Substitutions in an antibody Fv against (4S)-4-hydroxy-5-phosphonooxypentane-2,3-dione isomerase

Our target is (4S)-4-hydroxy-5-phosphonooxypentane-2,3-dione isomerase, from Pseudomonadota: MEVTLVEINVKPDCIDAFLRVFRENHLGAVQEPGNMRFDVLQDSKIPTRFFIYEAYADEAAVLAHKKTPHYLACVDALEALMSEPRKKTVFNGIFP

Our starting binder is an antibody Fv: VH: EVQLVESGGGLVQPGGSLRLSCAASGFTFSYSAIHWVRQAPGKGLEWVASIVPRFGMTYYADSVKGRFTISADTSKNTAYLQMNSLRAEDTAVYYCARVDYEIDDYPGITYWGQGTLVTVSS VL: DIQMTQSPSSLSASVGDRVTITCRASQSKVFGLAWYQQKPGKAPKLLIYSASKLQSGVPSRFSGSRSGTDFTLTISSLQPEDFATYYCQQTGLIPYTFGEGTKVEIK

In silico complex, binder last:
Amino acid sequence: MEVTLVEINVKPDCIDAFLRVFRENHLGAVQEPGNMRFDVLQDSKIPTRFFIYEAYADEAAVLAHKKTPHYLACVDALEALMSEPRKKTVFNGIFP
Amino acid sequence: EVQLVESGGGLVQPGGSLRLSCAASGFTFSYSAIHWVRQAPGKGLEWVASIVPRFGMTYYADSVKGRFTISADTSKNTAYLQMNSLRAEDTAVYYCARVDYEIDDYPGITYWGQGTLVTVSS
Amino acid sequence: DIQMTQSPSSLSASVGDRVTITCRASQSKVFGLAWYQQKPGKAPKLLIYSASKLQSGVPSRFSGSRSGTDFTLTISSLQPEDFATYYCQQTGLIPYTFGEGTKVEIK
């Protein structure tokens, strides 16, 4: 199981645009055969800070996700919404 | 095969207008951002504008805000750069460009058109 | 906005020389950096992405590295076709910003 935690920091005036963009990626991602989790999480104290908790069955499923229209549209849109580049941490799912 | 083909460059007087086109093929246009990058003669590269057609989102460099408008027609797979109130410093080769996120999380500009020359001169 | 300061602005070198070009980012939050080669009358060509990854079809004599906010393009043994202008670019955030360029000329 391939697990990724993605930290996304959004410009203060771009939160609504970020949510609109990421809602489409989320809706597409949860329908992918290899997707096991796609949680979009907002920091409860820092409204501009988000975490994406992603889990995929294997590396092939992660690569398939990165070829989807909903992923590609999302990452293209993000570059103007973020205050800094996204930070990814990759894990092996031990007890998911 | 990804292709980007610019057209619409030419000679124009200061204060005039010009519309550039970027005809795109070989990828799903509606889900991809298109960027315009320009290069003045003998100078470096400058990002000008971006459009994300899927979300109707547009962005501009400070040097062109209020004068240039980027748009897209997804039925024609074409992006446009409408340039108004042109100045001598807008003289440049204008490239349309695409980033391919299938390659990496932090790719560079993977695809460039051939460029179209805009000359703003009295 | 992230500024990219590129040096040197030009250099003269001979075939077979090792060439090093540097870009410095104004902020540490640059995760993606690209290097481009441009020949007169042509569009830029992507050489390196993500600071150190070689684009498909680019010769292995090209390499990229990072130390903090300093990014380096190295040509290990300059070839006749490598005489061109080189640009760095921060990627991953709009507005995109480019270095001023480095012209590599025949000595």
């Amino acid at each position: 199981m391939e697990v990724t935690l993605v930290e996304i920091n959004v410009k203060p005036d771009c939160i609504d645009a970020f949510l609109r963009v990421f809602r489409e990626n989320h809706l597409g991602a949860v329908q992918e055969p290899g997707n096991m989790r796609f949680d979009v999480l907002q920091d409860s104290k820092i409204p501009t800070r988000f975490f994406i908790y992603e889990a995929y069955a294997d590396e092939a499923a992660v690569l398939a996700h990165k070829k989807t229209p909903h992923y590609l549209a999302c990452v293209d849109a993000l570059e103007a919404l973020m205050s800094e580049p996204r930070k990814k941490t990759v894990f092996n799912g031990i007890f998911p | 095969e990804v292709q980007l083909v610019e057209s619409g460059g030419g000679l124009v007087q200061p204060g005039g207008s010009l519309r550039l086109s970027c005809a795109a093929s070989g990828f799903t246009f509606s889900y991809s951002a298109i960027h315009w990058v320009r290069q003045a003669p003998g100078k470096g590269l400058e990002w000008v504008a971006s459009i994300v057609p899927r979300f109707g989102m547009t962005y501009y460099a400070d040097s062109v805000k209020g004068r240039f408008t980027i748009s897209a027609d997804t039925s024609k797979n074409t992006a446009y750069l409408q340039m108004n109130s042109l100045r001598a410093e807008d003289t440049a080769v204008y490239y349309c460009a695409r980033v391919d996120y299938e390659i990496d999380d932090y790719p560079g500009i993977t695809y460039w058109g051939q460029g179209t020359l805009v000359t703003v001169s009295s | 906005d992230i500024q990219m300061t590129q040096s040197p602005s030009s250099l003269s070198a001979s075939v077979g020389d090792r060439v090093t070009i540097t870009c410095r980012a104004s902020q540490s939050k640059v995760f993606g950096l690209a290097w481009y080669q441009q020949k007169p009358g042509k569009a830029p060509k992507l050489l390196i992405y993500s600071a150190s990854k070689l684009q498909s079809g680019v010769p292995s004599r090209f390499s990229g590295s990072r130390s903090g906010t300093d990014f380096t393009l190295t040509i290990s043994s300059l070839q006749p076709e490598d005489f061109a202008t080189y640009y760095c670019q921060q990627t991953g955030l709009i507005p995109y910003t480019f270095g001023e360029g480095t012209k590599v000329e025949i000595k």

All structures and binding outcomes here are computational predictions, and none has been measured by experiment. Numbering runs sequentially along each chain. Binder residues are marked HC or LC, for heavy or light chain, and unmarked residues belong to the target.

Let us begin with the site. One helix presents Arg20, Val21 and Glu24 to CDR-H2. A second helical stretch, from Pro69 to Ala80, carries the acidic Asp76 and Glu79 and meets all three heavy-chain loops and CDR-L3. The target then runs through a loop, Met82 to Arg86, and into a strand, facing CDR-L1, CDR-L3 and CDR-H3. Each mutant is built on the best design so far, the incumbent, and compared with it.

1. We start with LC p.Gly92Leu + p.Ile94Thr, in CDR-L3. The glycine only grazes Glu79 and Met82, while the isoleucine lies against Glu79 and Ala80 and makes a backbone-to-backbone hydrogen bond with Glu79. Carrying this pair, the modeled complex appears less stable, so the starting design stays. LC Leu92 reaches Pro85, but LC Thr94 keeps only Ala80, and the salt bridge from HC Asp105 to Arg86 disappears. Losing the hold on Glu79 may be the cost, though we cannot separate the two substitutions.

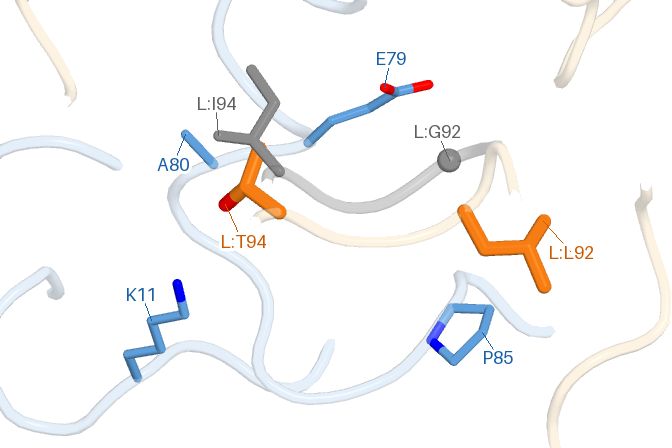
LC p.Gly92Leu + p.Ile94Thr with Lys11, Glu79, Ala80 and Pro85, showing old side chains in gray, new ones in orange and target residues in blue. Throughout, dashed lines are the polar contacts of just the one model drawn; a bond that most other predictions lack is treated as absent in the text.

2. Now take HC p.Tyr101Arg + LC p.Ile94Leu. The tyrosine, in CDR-H3, rests on Val75, Asp76 and Glu79 and hydrogen-bonds to Glu79; the isoleucine has its backbone bond and its packing on Glu79 and Ala80. For this mutant, the interface is predicted to bind better, and it becomes the incumbent. HC Arg101 keeps the packing and forms salt bridges with Asp76 and Glu79, while LC Leu94 reproduces the old contacts. A positive charge facing the acidic helix is the likely reason, although neither substitution is tested alone.

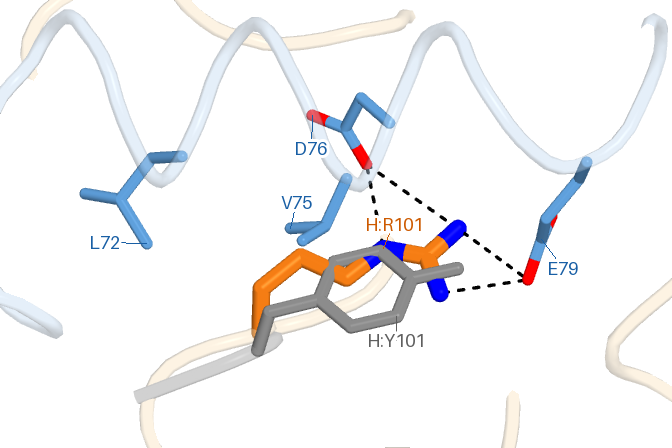
HC p.Tyr101Arg beside Leu72, Val75, Asp76 and Glu79.

3. LC p.Phe31Lys replaces a CDR-L1 ring that, in the incumbent, sits against Pro85. In this mutant, the predicted interaction is strengthened, and we carry the lysine forward. It also sits against Pro85 and finds no new partner, so the contacts do not explain the gain.

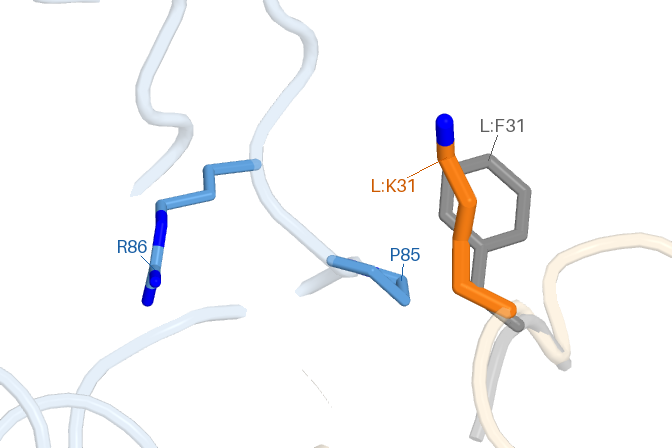
LC p.Phe31Lys beside Pro85 and Arg86.

4. With LC p.Leu93Phe we return to CDR-L3, where the leucine nestles against Met82, Glu84 and Pro85. All told, this mutant is expected to bind far more weakly, and we keep the leucine. The ring still meets Glu84 and Pro85 but loses Met82, and a new hydrogen bond from the LC Leu94 backbone to Lys11 does not compensate. Both side chains are hydrophobic, so fit against this loop probably matters too.

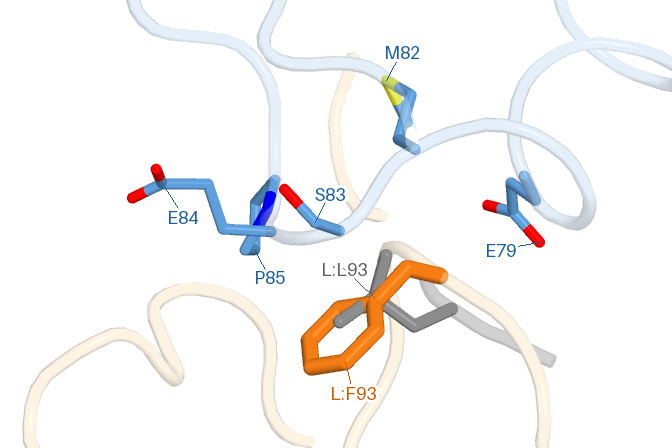
LC p.Leu93Phe with Glu79 and the loop from Met82 to Pro85.

5. HC p.Tyr106Leu removes a CDR-H3 tyrosine that leans on Pro85 and hydrogen-bonds to the Arg86 backbone. As a result, predicted affinity is neither gained nor lost, and the incumbent stands. The leucine makes no lasting contact, and HC Asp105 loses its salt bridge to Arg86. However, LC Lys31 now bonds to the Arg86 backbone, which may offset those losses.

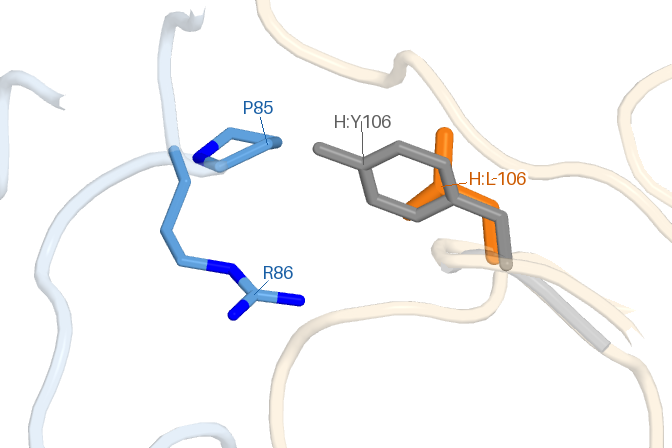
HC p.Tyr106Leu beside Pro85 and Arg86.

6. Consider HC p.Arg101Val + LC p.Leu94His. The arginine covers Val75 and pairs with Asp76 and Glu79, and the leucine touches Glu79 and Ala80, bonding to the Glu79 backbone. Carrying these substitutions, the modeled complex appears far less stable, and both are dropped. HC Val101 touches only Leu72. LC His94 retains the packing without the backbone bond, and HC Asp105 lets go of Arg86. Stripping polar partners from the acidic helix plausibly explains the drop, but we cannot divide it between the two changes.

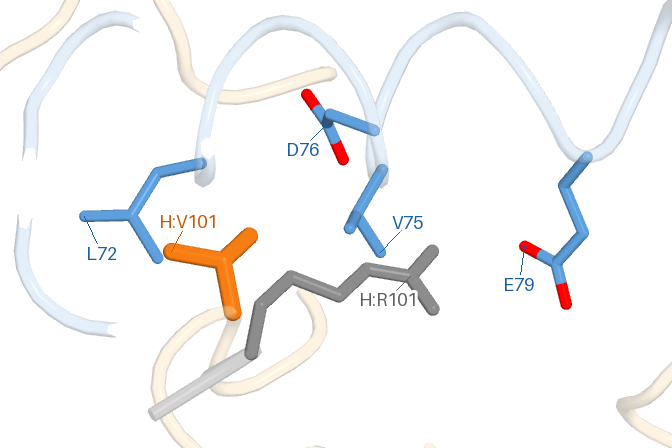
HC p.Arg101Val with Leu72, Val75, Asp76 and Glu79.

7. HC p.Phe55Met takes us to CDR-H2. The phenylalanine spans both helices, touching Val21, Glu24, Ala73 and Ala77, and its backbone hydrogen-bonds to Arg20. For this mutant, the interface is computed to bind no differently, so the phenylalanine stays. Methionine keeps Val21, Glu24 and Ala73 but gives up Ala77 and the Arg20 bond, and the salt bridge from HC Arg54 to Glu24 goes too. HC Val52 picks up Ala73 and Asp76. A flexible hydrophobic chain apparently covers enough of this patch.

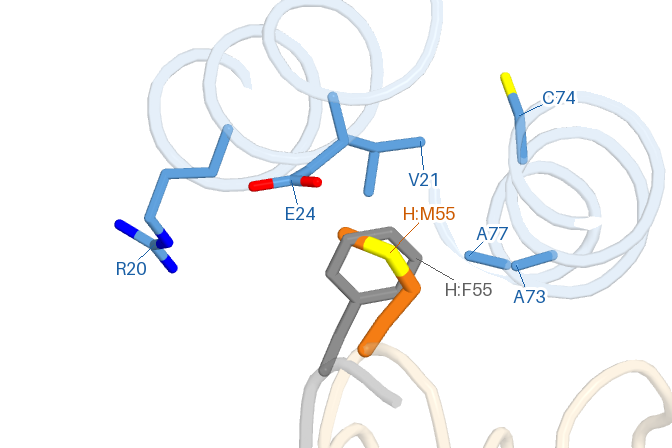
HC p.Phe55Met among Arg20, Val21, Glu24, Ala73 and Ala77.

8. In CDR-H1, HC p.Tyr31Met replaces a ring lying on Pro69 and Ala73. In this mutant, the predicted interaction is preserved, and the incumbent is unchanged. Methionine touches only Pro69, which suggests that this position's contact with Ala73 contributes little.

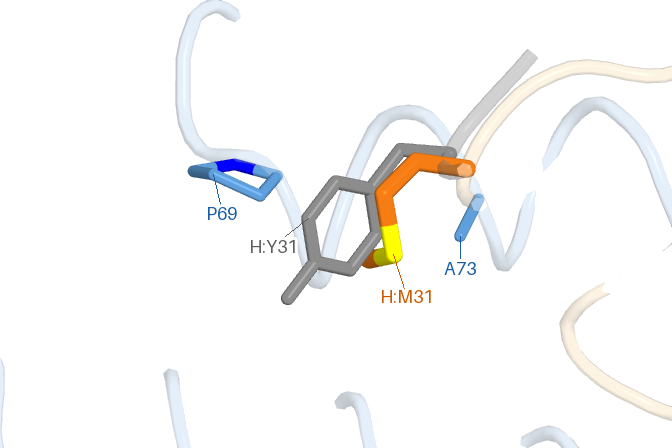
HC p.Tyr31Met beside Pro69 and Ala73.

9. Next door, HC p.Ser32His enlarges a residue that just brushes Asp76. All told, this mutant is expected to bind no differently, and we keep the serine. The histidine settles against Leu72, as does HC Tyr31, while HC Glu102 loses its own contact there. It looks as though Leu72 exchanges partners for no net benefit.

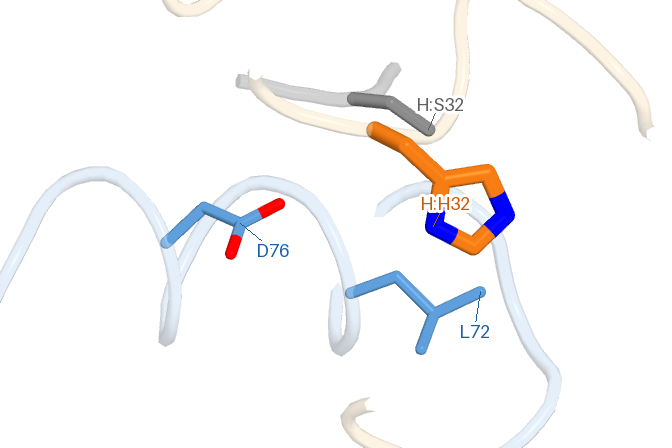
HC p.Ser32His beside Leu72 and Asp76.

10. HC p.Phe55Glu + p.Tyr59Val alters both the CDR-H2 ring that spans the helices and the tyrosine resting on Ala80. As a result, predicted affinity is lost, and the pair is set aside. HC Glu55 holds only Val21, without the Arg20 bond, and HC Val59 hardly reaches Ala80. A carboxylate probably suits this largely nonpolar patch poorly, especially near Glu24, but the shorter valine may share responsibility.

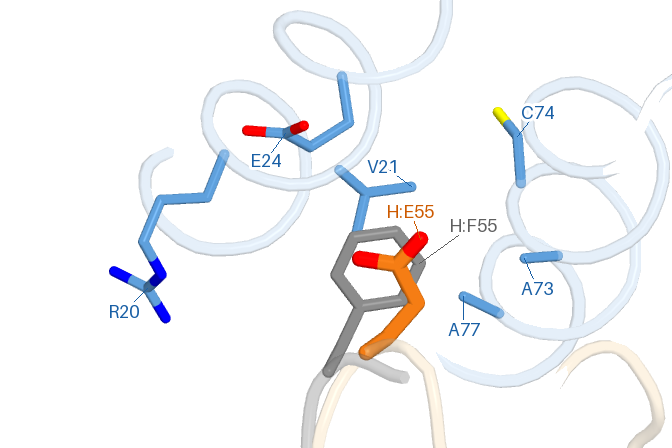
HC p.Phe55Glu among Arg20, Val21, Glu24, Ala73 and Ala77.

11. HC p.Tyr31Glu puts a charge in place of the CDR-H1 ring on Pro69 and Ala73. Carrying it, the modeled complex appears about as stable as the incumbent, which we retain. Glutamate keeps Pro69, and HC Arg54 gains a hydrogen bond to the Pro69 backbone and a contact with His70. With tyrosine, methionine and glutamate faring alike, this position seems undemanding.

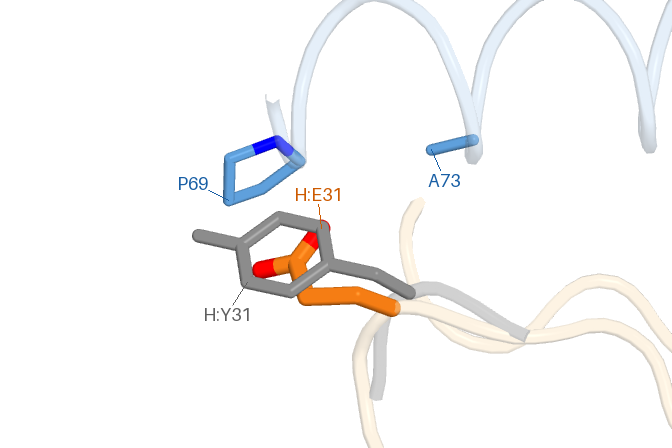
HC p.Tyr31Glu beside Pro69 and Ala73.

12. HC p.Tyr59His changes the CDR-H2 tyrosine on Ala80, this time by itself. For this mutant, the interface is predicted to bind much as before, so the tyrosine stays. Histidine still rests on Ala80, and HC Val52 adds a contact with Asp76. A smaller ring appears sufficient to cover the alanine.

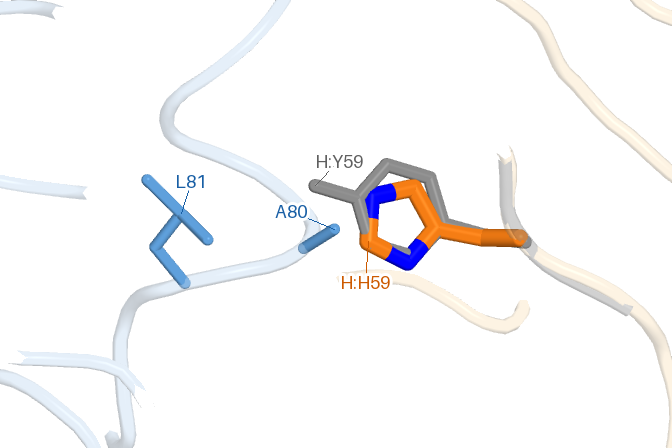
HC p.Tyr59His beside Ala80 and Leu81.

13. LC p.Leu93Glu revisits the leucine that meets Met82, Glu84 and Pro85. In this mutant, the computed interaction is greatly weakened, and the leucine stays. Glutamate abandons that loop and only skims Glu79. LC Lys29 also loses its hydrogen bond to the Ser83 backbone and its contact with Glu84. Lost nonpolar packing is the likely cause, perhaps compounded by repulsion from Glu79 and Glu84.

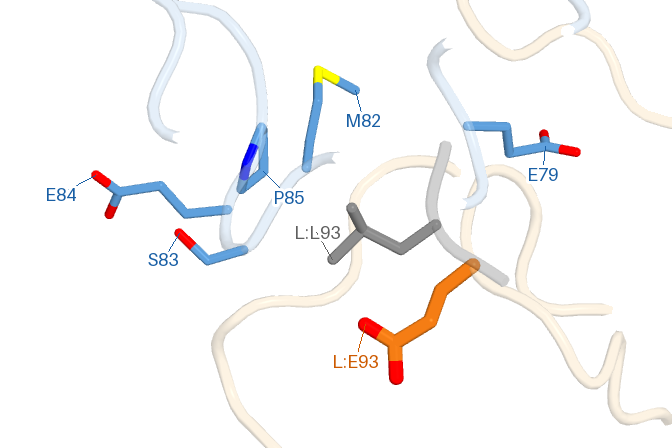
LC p.Leu93Glu with Glu79 and the loop from Met82 to Pro85.

14. LC p.Lys31Ile exchanges the CDR-L1 lysine on Pro85 for a branched, uncharged residue. All told, this mutant is expected to bind about equally well, and we stay with lysine. Isoleucine makes the same contact. The earlier gain therefore seems not to require positive charge; perhaps the phenylalanine ring simply suited this spot less well than either replacement.

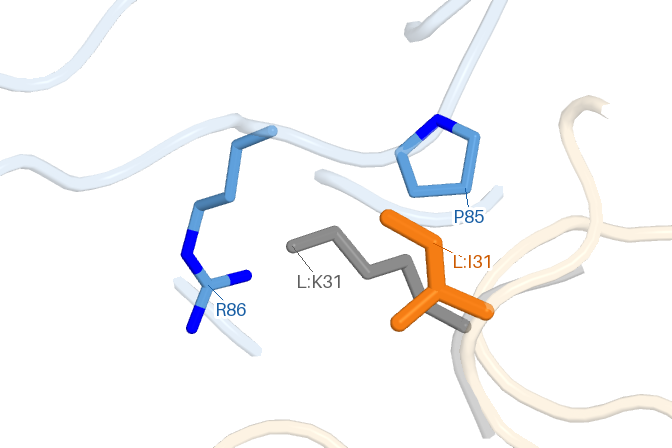
LC p.Lys31Ile beside Pro85 and Arg86.

15. LC p.Leu93Ser puts a small polar residue where leucine contacts Met82, Glu84 and Pro85. As a result, much predicted affinity is lost, and the incumbent holds. Serine leaves the loop and barely reaches Glu79. The LC Gly92 backbone gains a hydrogen bond to Glu79, but LC Leu94 loses both its bond and its packing there. Phenylalanine, glutamate and serine all lose Met82, which points to leucine's particular fit as the common factor.

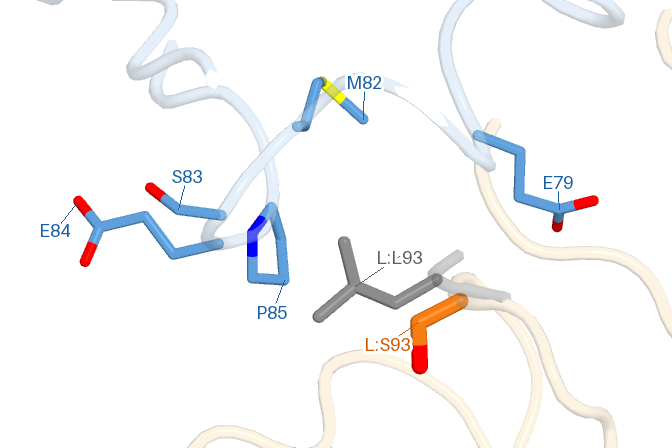
LC p.Leu93Ser with Glu79 and the loop from Met82 to Pro85.

16. HC p.Pro53Ile changes a CDR-H2 proline that has no persistent contact with the target. Carrying it, the modeled complex appears more stable, and this mutant becomes the incumbent. Isoleucine makes no persistent contact either. HC Val52 gains Asp76 and HC Tyr31 loses Ala73, but both shifts also occur in mutants that bring no gain. Removing proline's backbone constraint may let the loop settle better, though the contacts leave the cause open.

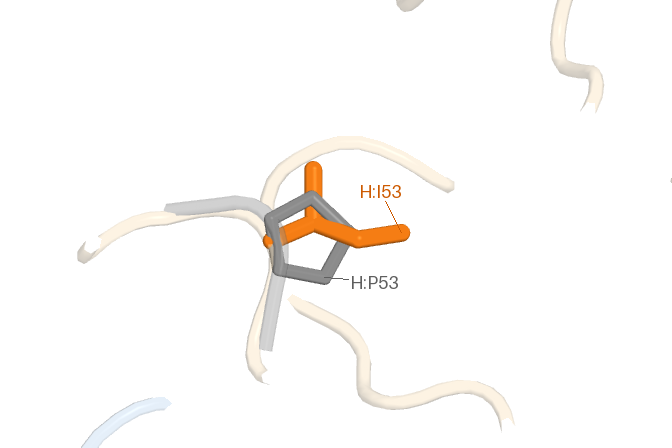
HC p.Pro53Ile, with no target residue close enough to be drawn.

The best design overall therefore carries HC p.Pro53Ile + p.Tyr101Arg and LC p.Phe31Lys + p.Ile94Leu. It is predicted to bind far better than the start, with a confidently modeled interface.

Here is its sequence: VH: EVQLVESGGGLVQPGGSLRLSCAASGFTFSYSAIHWVRQAPGKGLEWVASIVIRFGMTYYADSVKGRFTISADTSKNTAYLQMNSLRAEDTAVYYCARVDREIDDYPGITYWGQGTLVTVSS VL: DIQMTQSPSSLSASVGDRVTITCRASQSKVKGLAWYQQKPGKAPKLLIYSASKLQSGVPSRFSGSRSGTDFTLTISSLQPEDFATYYCQQTGLLPYTFGEGTKVEIK

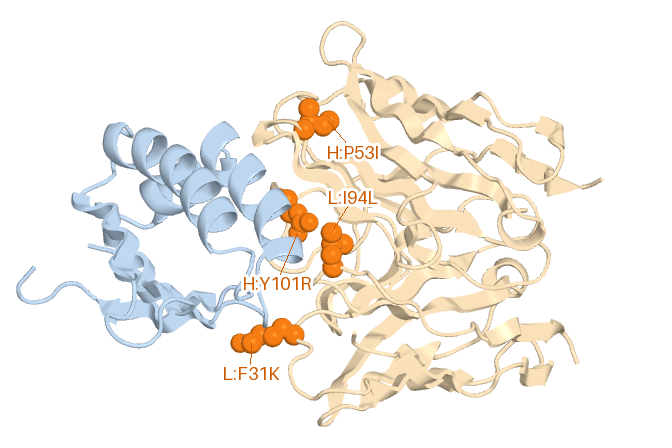
The whole final complex, with the target in pale blue, the binder in pale orange and side chains that differ from the start as orange spheres.

So what does this target want from a binder? The predictions favor arginine at HC 101, facing Asp76 and Glu79, together with a residue at LC 94, here leucine, that keeps the backbone bond to Glu79. That evidence comes from paired substitutions. The clearest single preference is leucine at LC 93, fitted against Met82, Glu84 and Pro85, where aromatic, acidic and small polar replacements all fare much worse.

Across the helices, the models favor a sizable hydrophobic side chain at HC 55, phenylalanine or methionine, and accept tyrosine or histidine at HC 59. They disfavor glutamate and valine together at those positions. They prefer lysine or isoleucine to phenylalanine at LC 31, and isoleucine to proline at HC 53, for reasons the contacts do not reveal. HC 31, HC 32 and HC 106 tolerate the substitutions tried. Above all, the predictions favor keeping the acidic helix paired and the Met82 loop packed, and avoiding changes that give up either.